Scientist: An arginine projects from a short helix of the target, a CheW-like domain-containing protein from Nitrospirota, beside a hydrophobic patch. Facing it is a 79-residue, three-helix minibinder.

The target sequence is: MDEDTRFLILSLDGDSYALPISRLQEITVPRDIHKDDGLSTLFEGAVEYRGRPIPVLNPKKVLNLAGKPGGVLLVVKGAKGPLGVLADEVREIIESNQKPAPVPAGVMDRGIRVFRGLIRHKGELILLLNEDGLVQ

The starting binder is: MSEEMIKELLEVFSEFFEEVKDLGFSEEEKKRLKKLSVKEVEELMKKKEKSVGKVDFSKEGVIILGIIAFRKVITKAMQ

Here is the predicted structure of the unmutated complex.
Amino acid sequence: MDEDTRFLILSLDGDSYALPISRLQEITVPRDIHKDDGLSTLFEGAVEYRGRPIPVLNPKKVLNLAGKPGGVLLVVKGAKGPLGVLADEVREIIESNQKPAPVPAGVMDRGIRVFRGLIRHKGELILLLNEDGLVQ
Amino acid sequence: MSEEMIKELLEVFSEFFEEVKDLGFSEEEKKRLKKLSVKEVEELMKKKEKSVGKVDFSKEGVIILGIIAFRKVITKAMQ
């Protein structure tokens, strides 16, 4: 938990976001996403992952961003098992010596759980995504 | 966007500023951040709302988009 110093930098609608590497299981191409009426509209459907269907989340719908679903599939450890997360691009993997700034208590009091914090990298302030909060 | 929602966003921006100001900003960067106007963030918010178009924004959705816009304003001010 406190040892997350490596982050995957990804893009959504032209902006950078980050996920902890410790939560990342695979980076691949979304293939054969099949519709699943049991999933909310935040999901594009499901894909086969290691012999089981996993849900594929479109973060742009969660974050109210524009554009088509991303063409990179990130398989992450979710609270309820593996979760597919679509990104436009994977940009780099970084190591940060700086502890992320926390999400303000007032944001969490408003029920907003989609971000985990913020980091500074190469003069850019990057929002850390909370993969478990994206599916709330 | 209603005046009540603008007030909500201003509170959220102030809280975020308090959390990010200690991320190793130089004194020059802190000076630039103090000169940021609420109008600049509001204008970026409105541009994002227009580009997304048809989305019916909940209160939480507007705040999320505002946080994304705030991050962009801060990043630009650092450059």

Colleague: All structures and binding effects here are computed, so none is an experimental finding. Each mutant is compared with the reference, the best design so far, and its mutations carry forward only if it becomes the new reference.

Scientist: Would Ile74Leu leave the binder binding any differently from the starting design?

Colleague: Yes, more strongly in the prediction, so it becomes the reference. Both side chains rest against target Leu125 from helix 3, while binder Met78 loses target Gly123. Leucine may fit better, but the contacts don't show why.

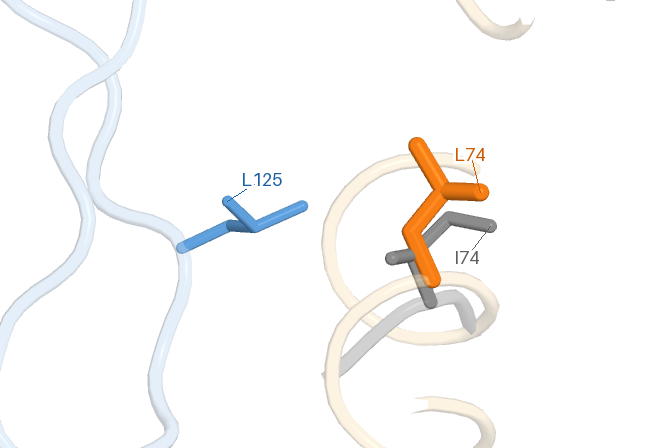
Ile74Leu beside target Leu125, with the old side chain gray, the new one orange and target residues blue. Here and below, any dashes link polar atoms that lie close in one sampled model; a bond that most other predictions lack is treated as absent in the text.

Scientist: Would you expect Phe57Gly with Leu65Pro to help engagement?

Colleague: No, they should hinder it greatly. Binder loop position 57 loses its contact with target Asn64. Pro65 meets that asparagine, but proline may distort helix 3, so either mutation could be responsible.

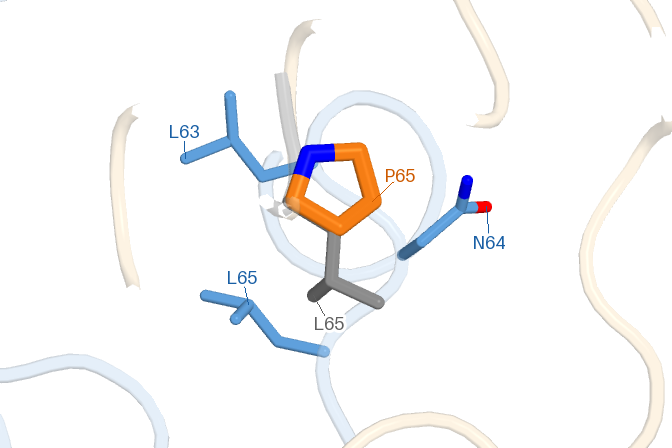
Binder Leu65Pro near target Leu63, Asn64 and Leu65.

Scientist: How does Glu19Pro stack up against the reference?

Colleague: Far behind in predicted binding. Position 19 still lies against target Pro102 and Pro104, but binder Glu15 loses target Pro104 and Arg110, and binder Phe16 loses target Val107. Proline, lacking a backbone hydrogen-bond donor, probably disturbs helix 1.

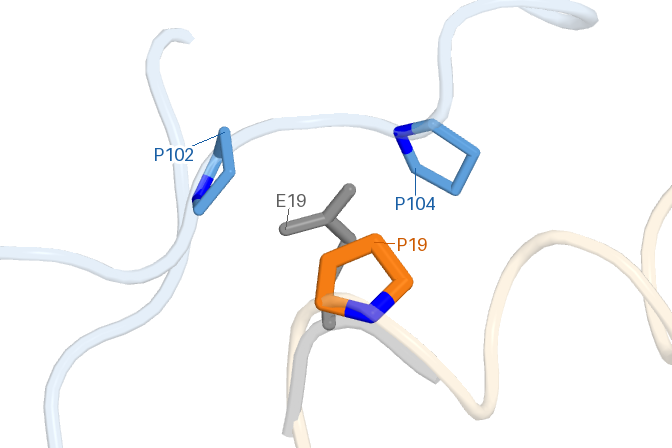
Glu19Pro beside target Pro102 and Pro104.

Scientist: Is the mutant with Glu11Lys and Val52Ile a stronger binder?

Colleague: No, it is predicted to be weaker. Binder Glu11 forms a salt bridge with target Arg110, whereas lysine puts a like charge there. Position 52, in helix 2, only grazes the target either way. Repulsion is plausible, though the mutations aren't separated.

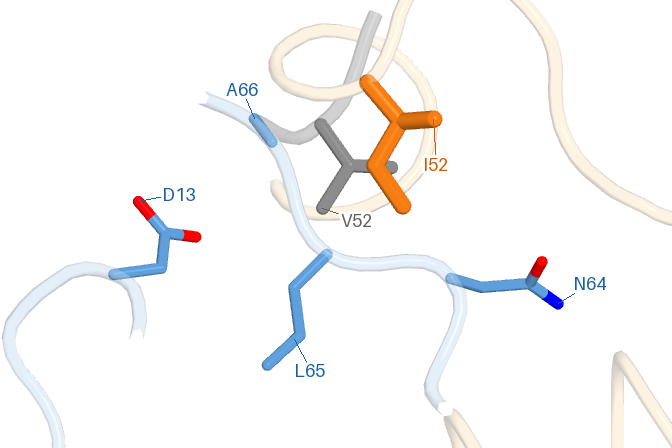
Val52Ile near target Asn64, Leu65 and Ala66.

Scientist: Is the binder improved by Glu8Ala with Leu65Ile?

Colleague: It appears not; modelled binding worsens sharply. Alanine cannot keep the salt bridge to target Arg110, and binder Glu11, Val12 and Glu15 lose that arginine too. Ile65 gains contact with target Asn64. The losses around the arginine may explain it, but Ile65 could contribute.

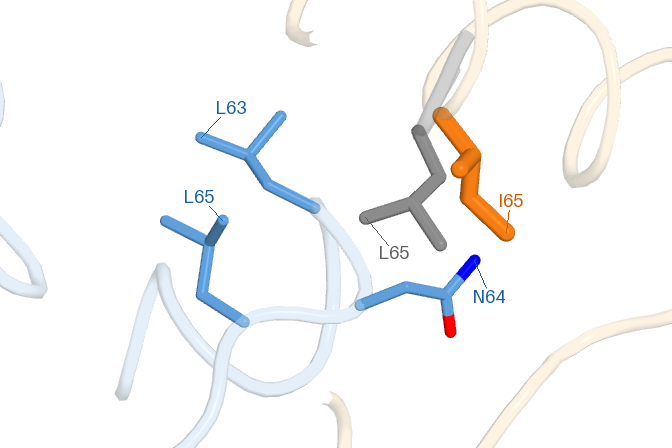
Binder Leu65Ile near target Leu63, Asn64 and Leu65.

Scientist: How would you describe the impact of Phe16Leu with Leu65Glu?

Colleague: Negligible, the prediction suggests, so the reference stays. In helix 1, the smaller Leu16 keeps target Pro104 and Leu118 but misses Val107, while Glu65 gains a hydrogen bond to target Asn64. The effects may cancel, or both may be small.

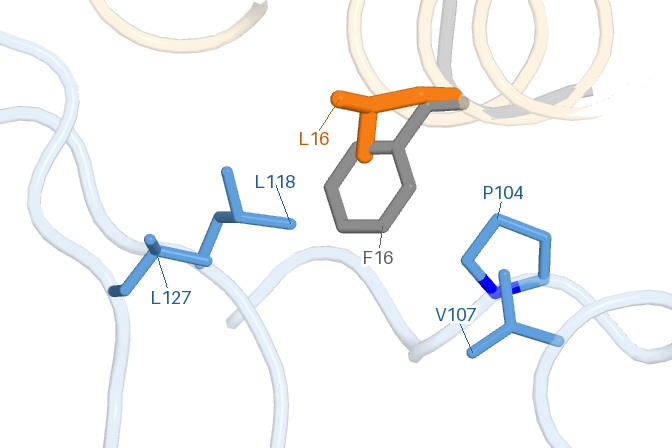
Phe16Leu among target Pro104, Val107, Leu118 and Leu127.

Scientist: Would Glu60Leu make the binder bind any differently?

Colleague: Yes, far more weakly, as modelled. Glu60, early in helix 3, leans on target Ile112, but leucine finds no lasting partner. The binder shifts, with its Glu19, Val20 and Ile64 losing target Pro102, Leu118 and Ile112 respectively. Why it moves is unclear.

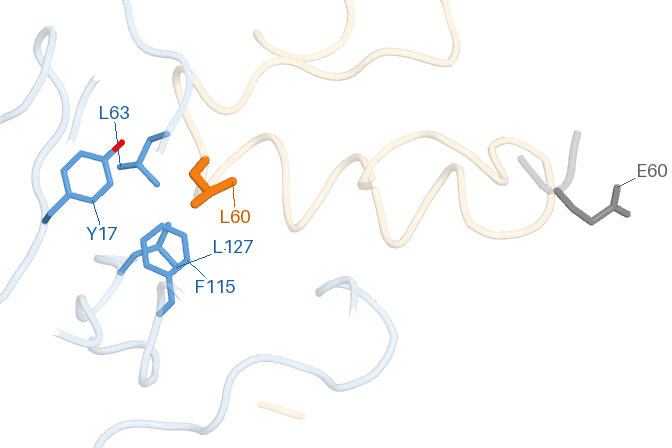
Glu60Leu with target Tyr17, Leu63, Phe115 and Leu127, the old binder overlaid on the new pose.

Scientist: Would you expect Ile64Leu to help?

Colleague: No, it should hinder engagement severely. From helix 3, Ile64 nestles among target Leu63, Ile112, Val114 and Phe115, whereas leucine keeps only Leu63 and Phe115. The side chains are similarly hydrophobic, so where they branch probably matters.

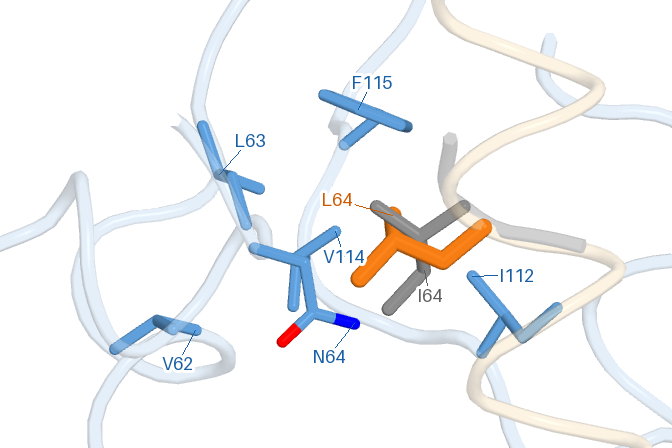
Ile64Leu among target Leu63, Ile112, Val114 and Phe115.

Scientist: How does Val12Lys with Phe57Pro compare with the reference?

Colleague: Its computed binding falls far behind. Val12 lies against target Arg110, while lysine merely brushes target Pro104, and Pro57 loses target Asn64. The binder shifts, breaking the salt bridges from its Glu8 and Glu11. Charge repulsion, an altered loop or both could be responsible.

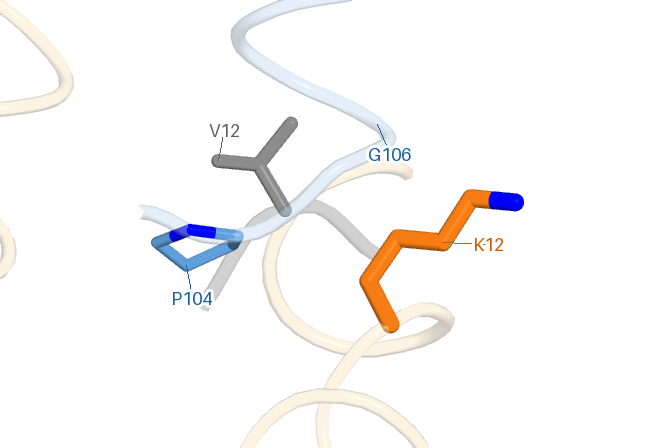
Val12Lys near target Pro104 and Gly106, the old binder overlaid on the new pose.

Scientist: Do Glu15Tyr and Phe16Trp together make a stronger binder?

Colleague: No, a much weaker one is predicted. Tyr15 gives up glutamate's contact with target Pro104, hydrogen bond to the Gly106 backbone and salt bridge to Arg110. Trp16 keeps target Pro104 and Leu118 but loses Val107. The larger rings may crowd helix 1.

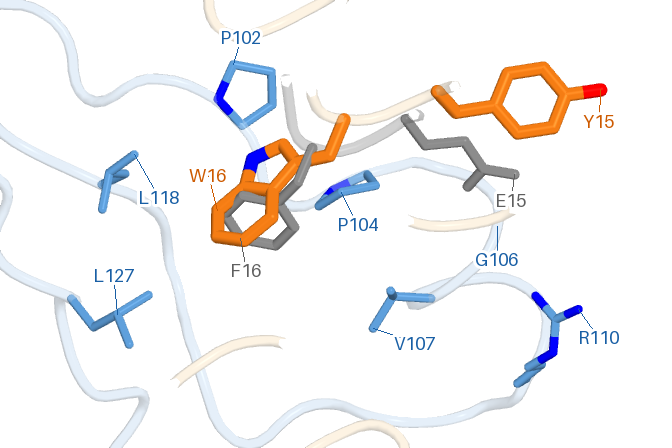
Glu15Tyr and Phe16Trp near target Pro104, Gly106, Val107, Arg110 and Leu118.

Scientist: Is the binder improved by Glu15Tyr alone?

Colleague: It appears not; predicted binding drops steeply even without Trp16. Tyrosine lies against target Pro104 and Gly106, but the backbone hydrogen bond and salt bridge are gone. Ring contact apparently cannot replace the carboxylate.

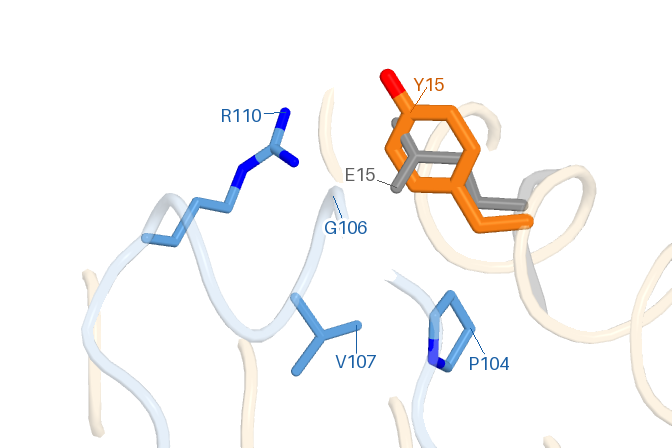
Glu15Tyr near target Pro104, Gly106, Val107 and Arg110.

Scientist: What is the impact of Ile67Tyr?

Colleague: Strongly negative, by the prediction. Ile67, in helix 3, fits against target Val107, Phe115 and Leu127. Tyrosine trades Val107 for target Val103 and Pro104, while binder Val12 and Glu15 lose target Arg110. Its bulk probably intrudes where helix 1 docks.

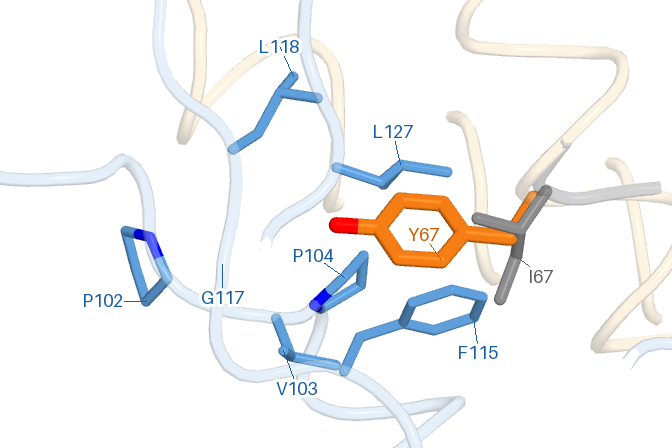
Ile67Tyr among target Val103, Pro104, Phe115 and Leu127.

Scientist: Would Leu36Ile change how well it binds?

Colleague: No, essentially no change is predicted, and the reference stays. Neither side chain at this helix 2 position holds the target. Binder Leu23 and Phe25 gain contact with target Arg120, without evident benefit.

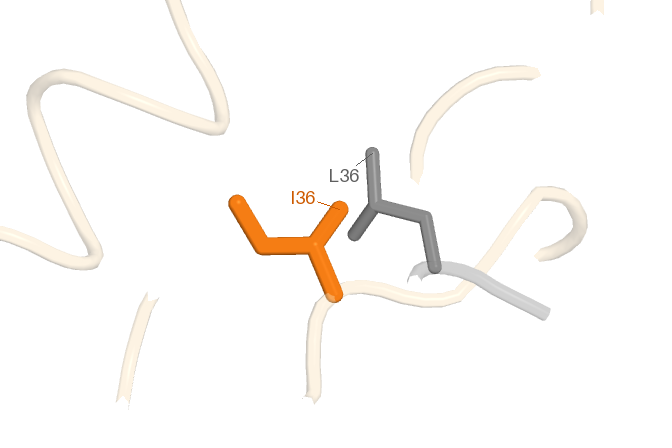
Leu36Ile, the old binder overlaid on the new pose, with no target residue close enough to draw.

Scientist: Would you expect Glu19Arg to help engagement?

Colleague: No, it should hinder it. Arginine still meets target Pro102 and Pro104, but binder Phe16 loses target Val107, Val20 loses target Leu118, and Leu23 loses a backbone hydrogen bond to target Arg120. As with proline here, the cost seems to fall on neighbours.

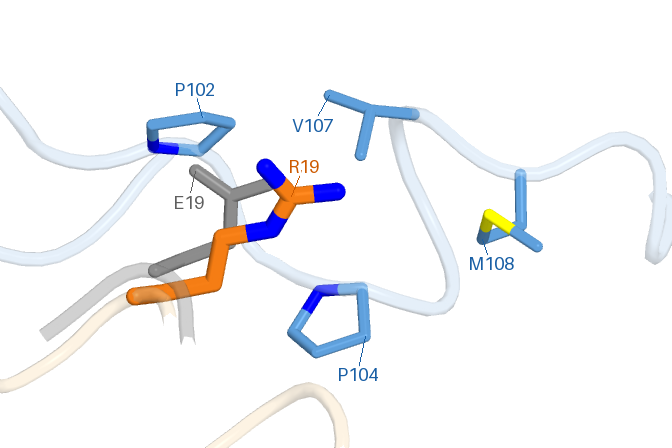
Glu19Arg near target Pro102, Pro104, Val107 and Met108.

Scientist: How does Glu60Pro stack up?

Colleague: Ahead in predicted binding, so it joins Leu74 in the reference. Proline only skims target Ile112, and the preceding binder loop now holds target Asn64 through the Asp56 backbone instead of Phe57. Proline often suits a helix's first turn and may steady this junction as leucine cannot.

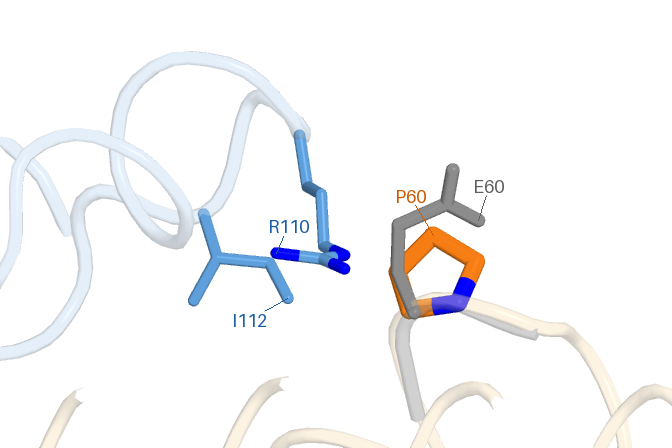
Glu60Pro near target Arg110 and Ile112.

Scientist: Is the mutant with Met45Thr and Lys48Arg a stronger binder?

Colleague: Yes, stronger as modelled, and both helix 2 mutations enter the reference. Lys48 forms a salt bridge with target Asp15. Arginine instead lies along target Asn64, Leu65 and Ala66, hydrogen-bonding to Asn64 and the backbones of target Lys60 and Leu65. Position 45 has no stable contact either way, so arginine is the likelier contributor, though it isn't isolated.

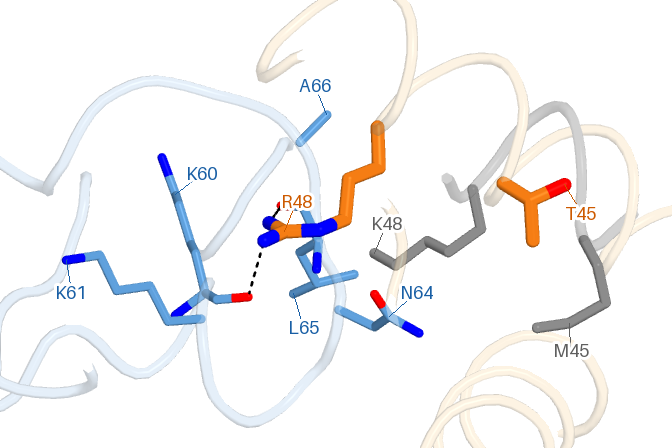
Met45Thr and Lys48Arg with target Lys60, Asn64, Leu65 and Ala66, the old binder overlaid on the new pose.

Scientist: Is the binder improved by Val55Leu?

Colleague: It appears not; computed binding is much worse. Either loop residue just brushes target Asn64. Elsewhere, binder Glu15 loses its hydrogen bond to target Gly106, and binder Leu23 leaves target Arg120. The local contacts don't explain this.

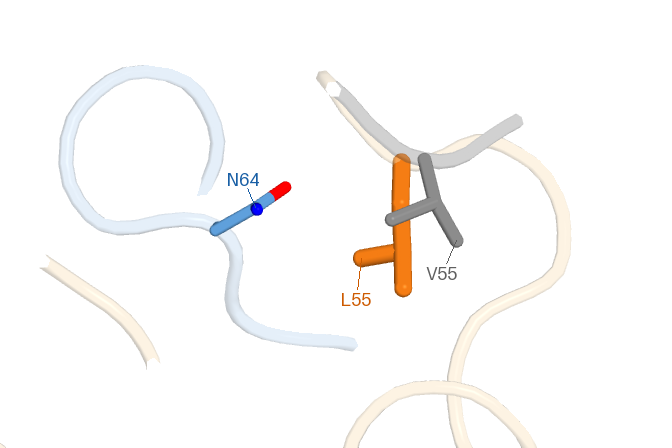
Val55Leu beside target Asn64.

Scientist: How would you describe the impact of Arg48Trp?

Colleague: Very negative, most likely. The prediction cannot place this mutant reliably, so its contacts are unknown. Tryptophan presumably cannot reproduce arginine's spread of hydrogen bonds around target Asn64.

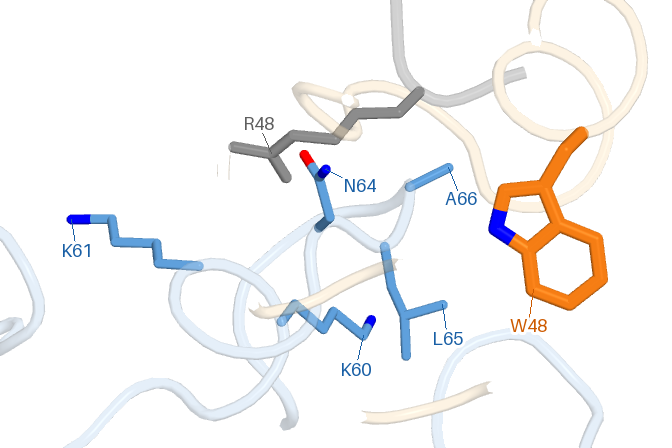
Arg48Trp overlaid on the earlier pose, with target Lys60, Asn64, Leu65 and Ala66.

Scientist: Would Ile68Phe leave it binding any differently?

Colleague: Yes, much more weakly in the model. Ile68, in helix 3, touches target Leu65 and Phe115. Phenylalanine reaches target Tyr17, Leu63 and Leu127 but loses Phe115, and the binder shifts, pulling its Lys47 off target Asp13 and Ala66. The ring is probably too large for the original fit.

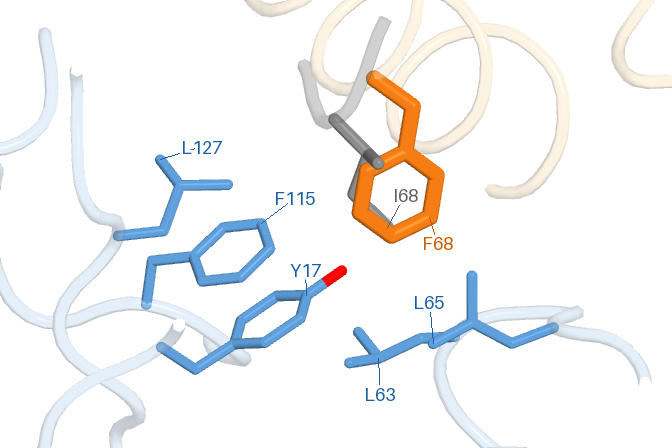
Ile68Phe among target Tyr17, Leu63, Leu65, Phe115 and Leu127.

Scientist: Which design is best overall?

Colleague: The one carrying Met45Thr, Lys48Arg, Glu60Pro and Ile74Leu. It is predicted to bind far better than the start, with a confidently modelled interface.

Its sequence is: MSEEMIKELLEVFSEFFEEVKDLGFSEEEKKRLKKLSVKEVEELTKKREKSVGKVDFSKPGVIILGIIAFRKVLTKAMQ

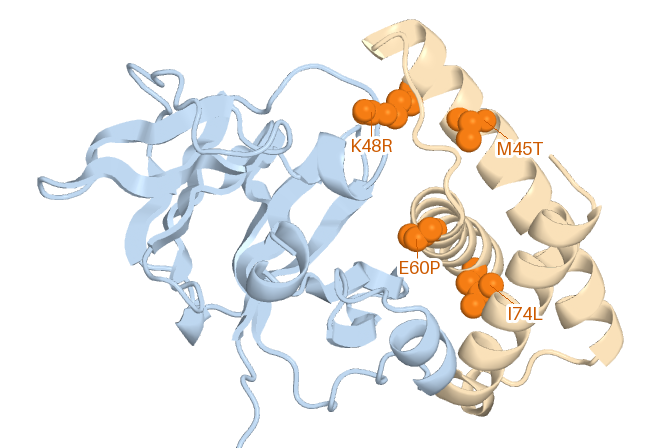
The final complex, target pale blue and binder pale orange, with side chains that differ from the start as orange spheres.

Scientist: What does this target want from a binder?

Colleague: The predictions favor isoleucines at binder positions 64, 67 and 68 around target Phe115, and leucine at 74 against target Leu125. On helix 1, they favor glutamates at 8, 11 and 15 around target Arg110, with the clearest evidence for Glu15, plus a hydrophobic residue at 16 and glutamate at 19 by target Pro104. They also favor arginine at 48, alongside Thr45, reaching the target's backbone, and proline at 60. Binder Arg71 and Lys72 pair with target Asp15, though no mutant tests them.

They disfavor aromatic rings at binder positions 15, 48, 67 and 68, proline within helix 1, and probably positive charge near target Arg110. Leucine at 55, 60 or 64 is also best avoided, since shape appears to matter here as well as hydrophobicity.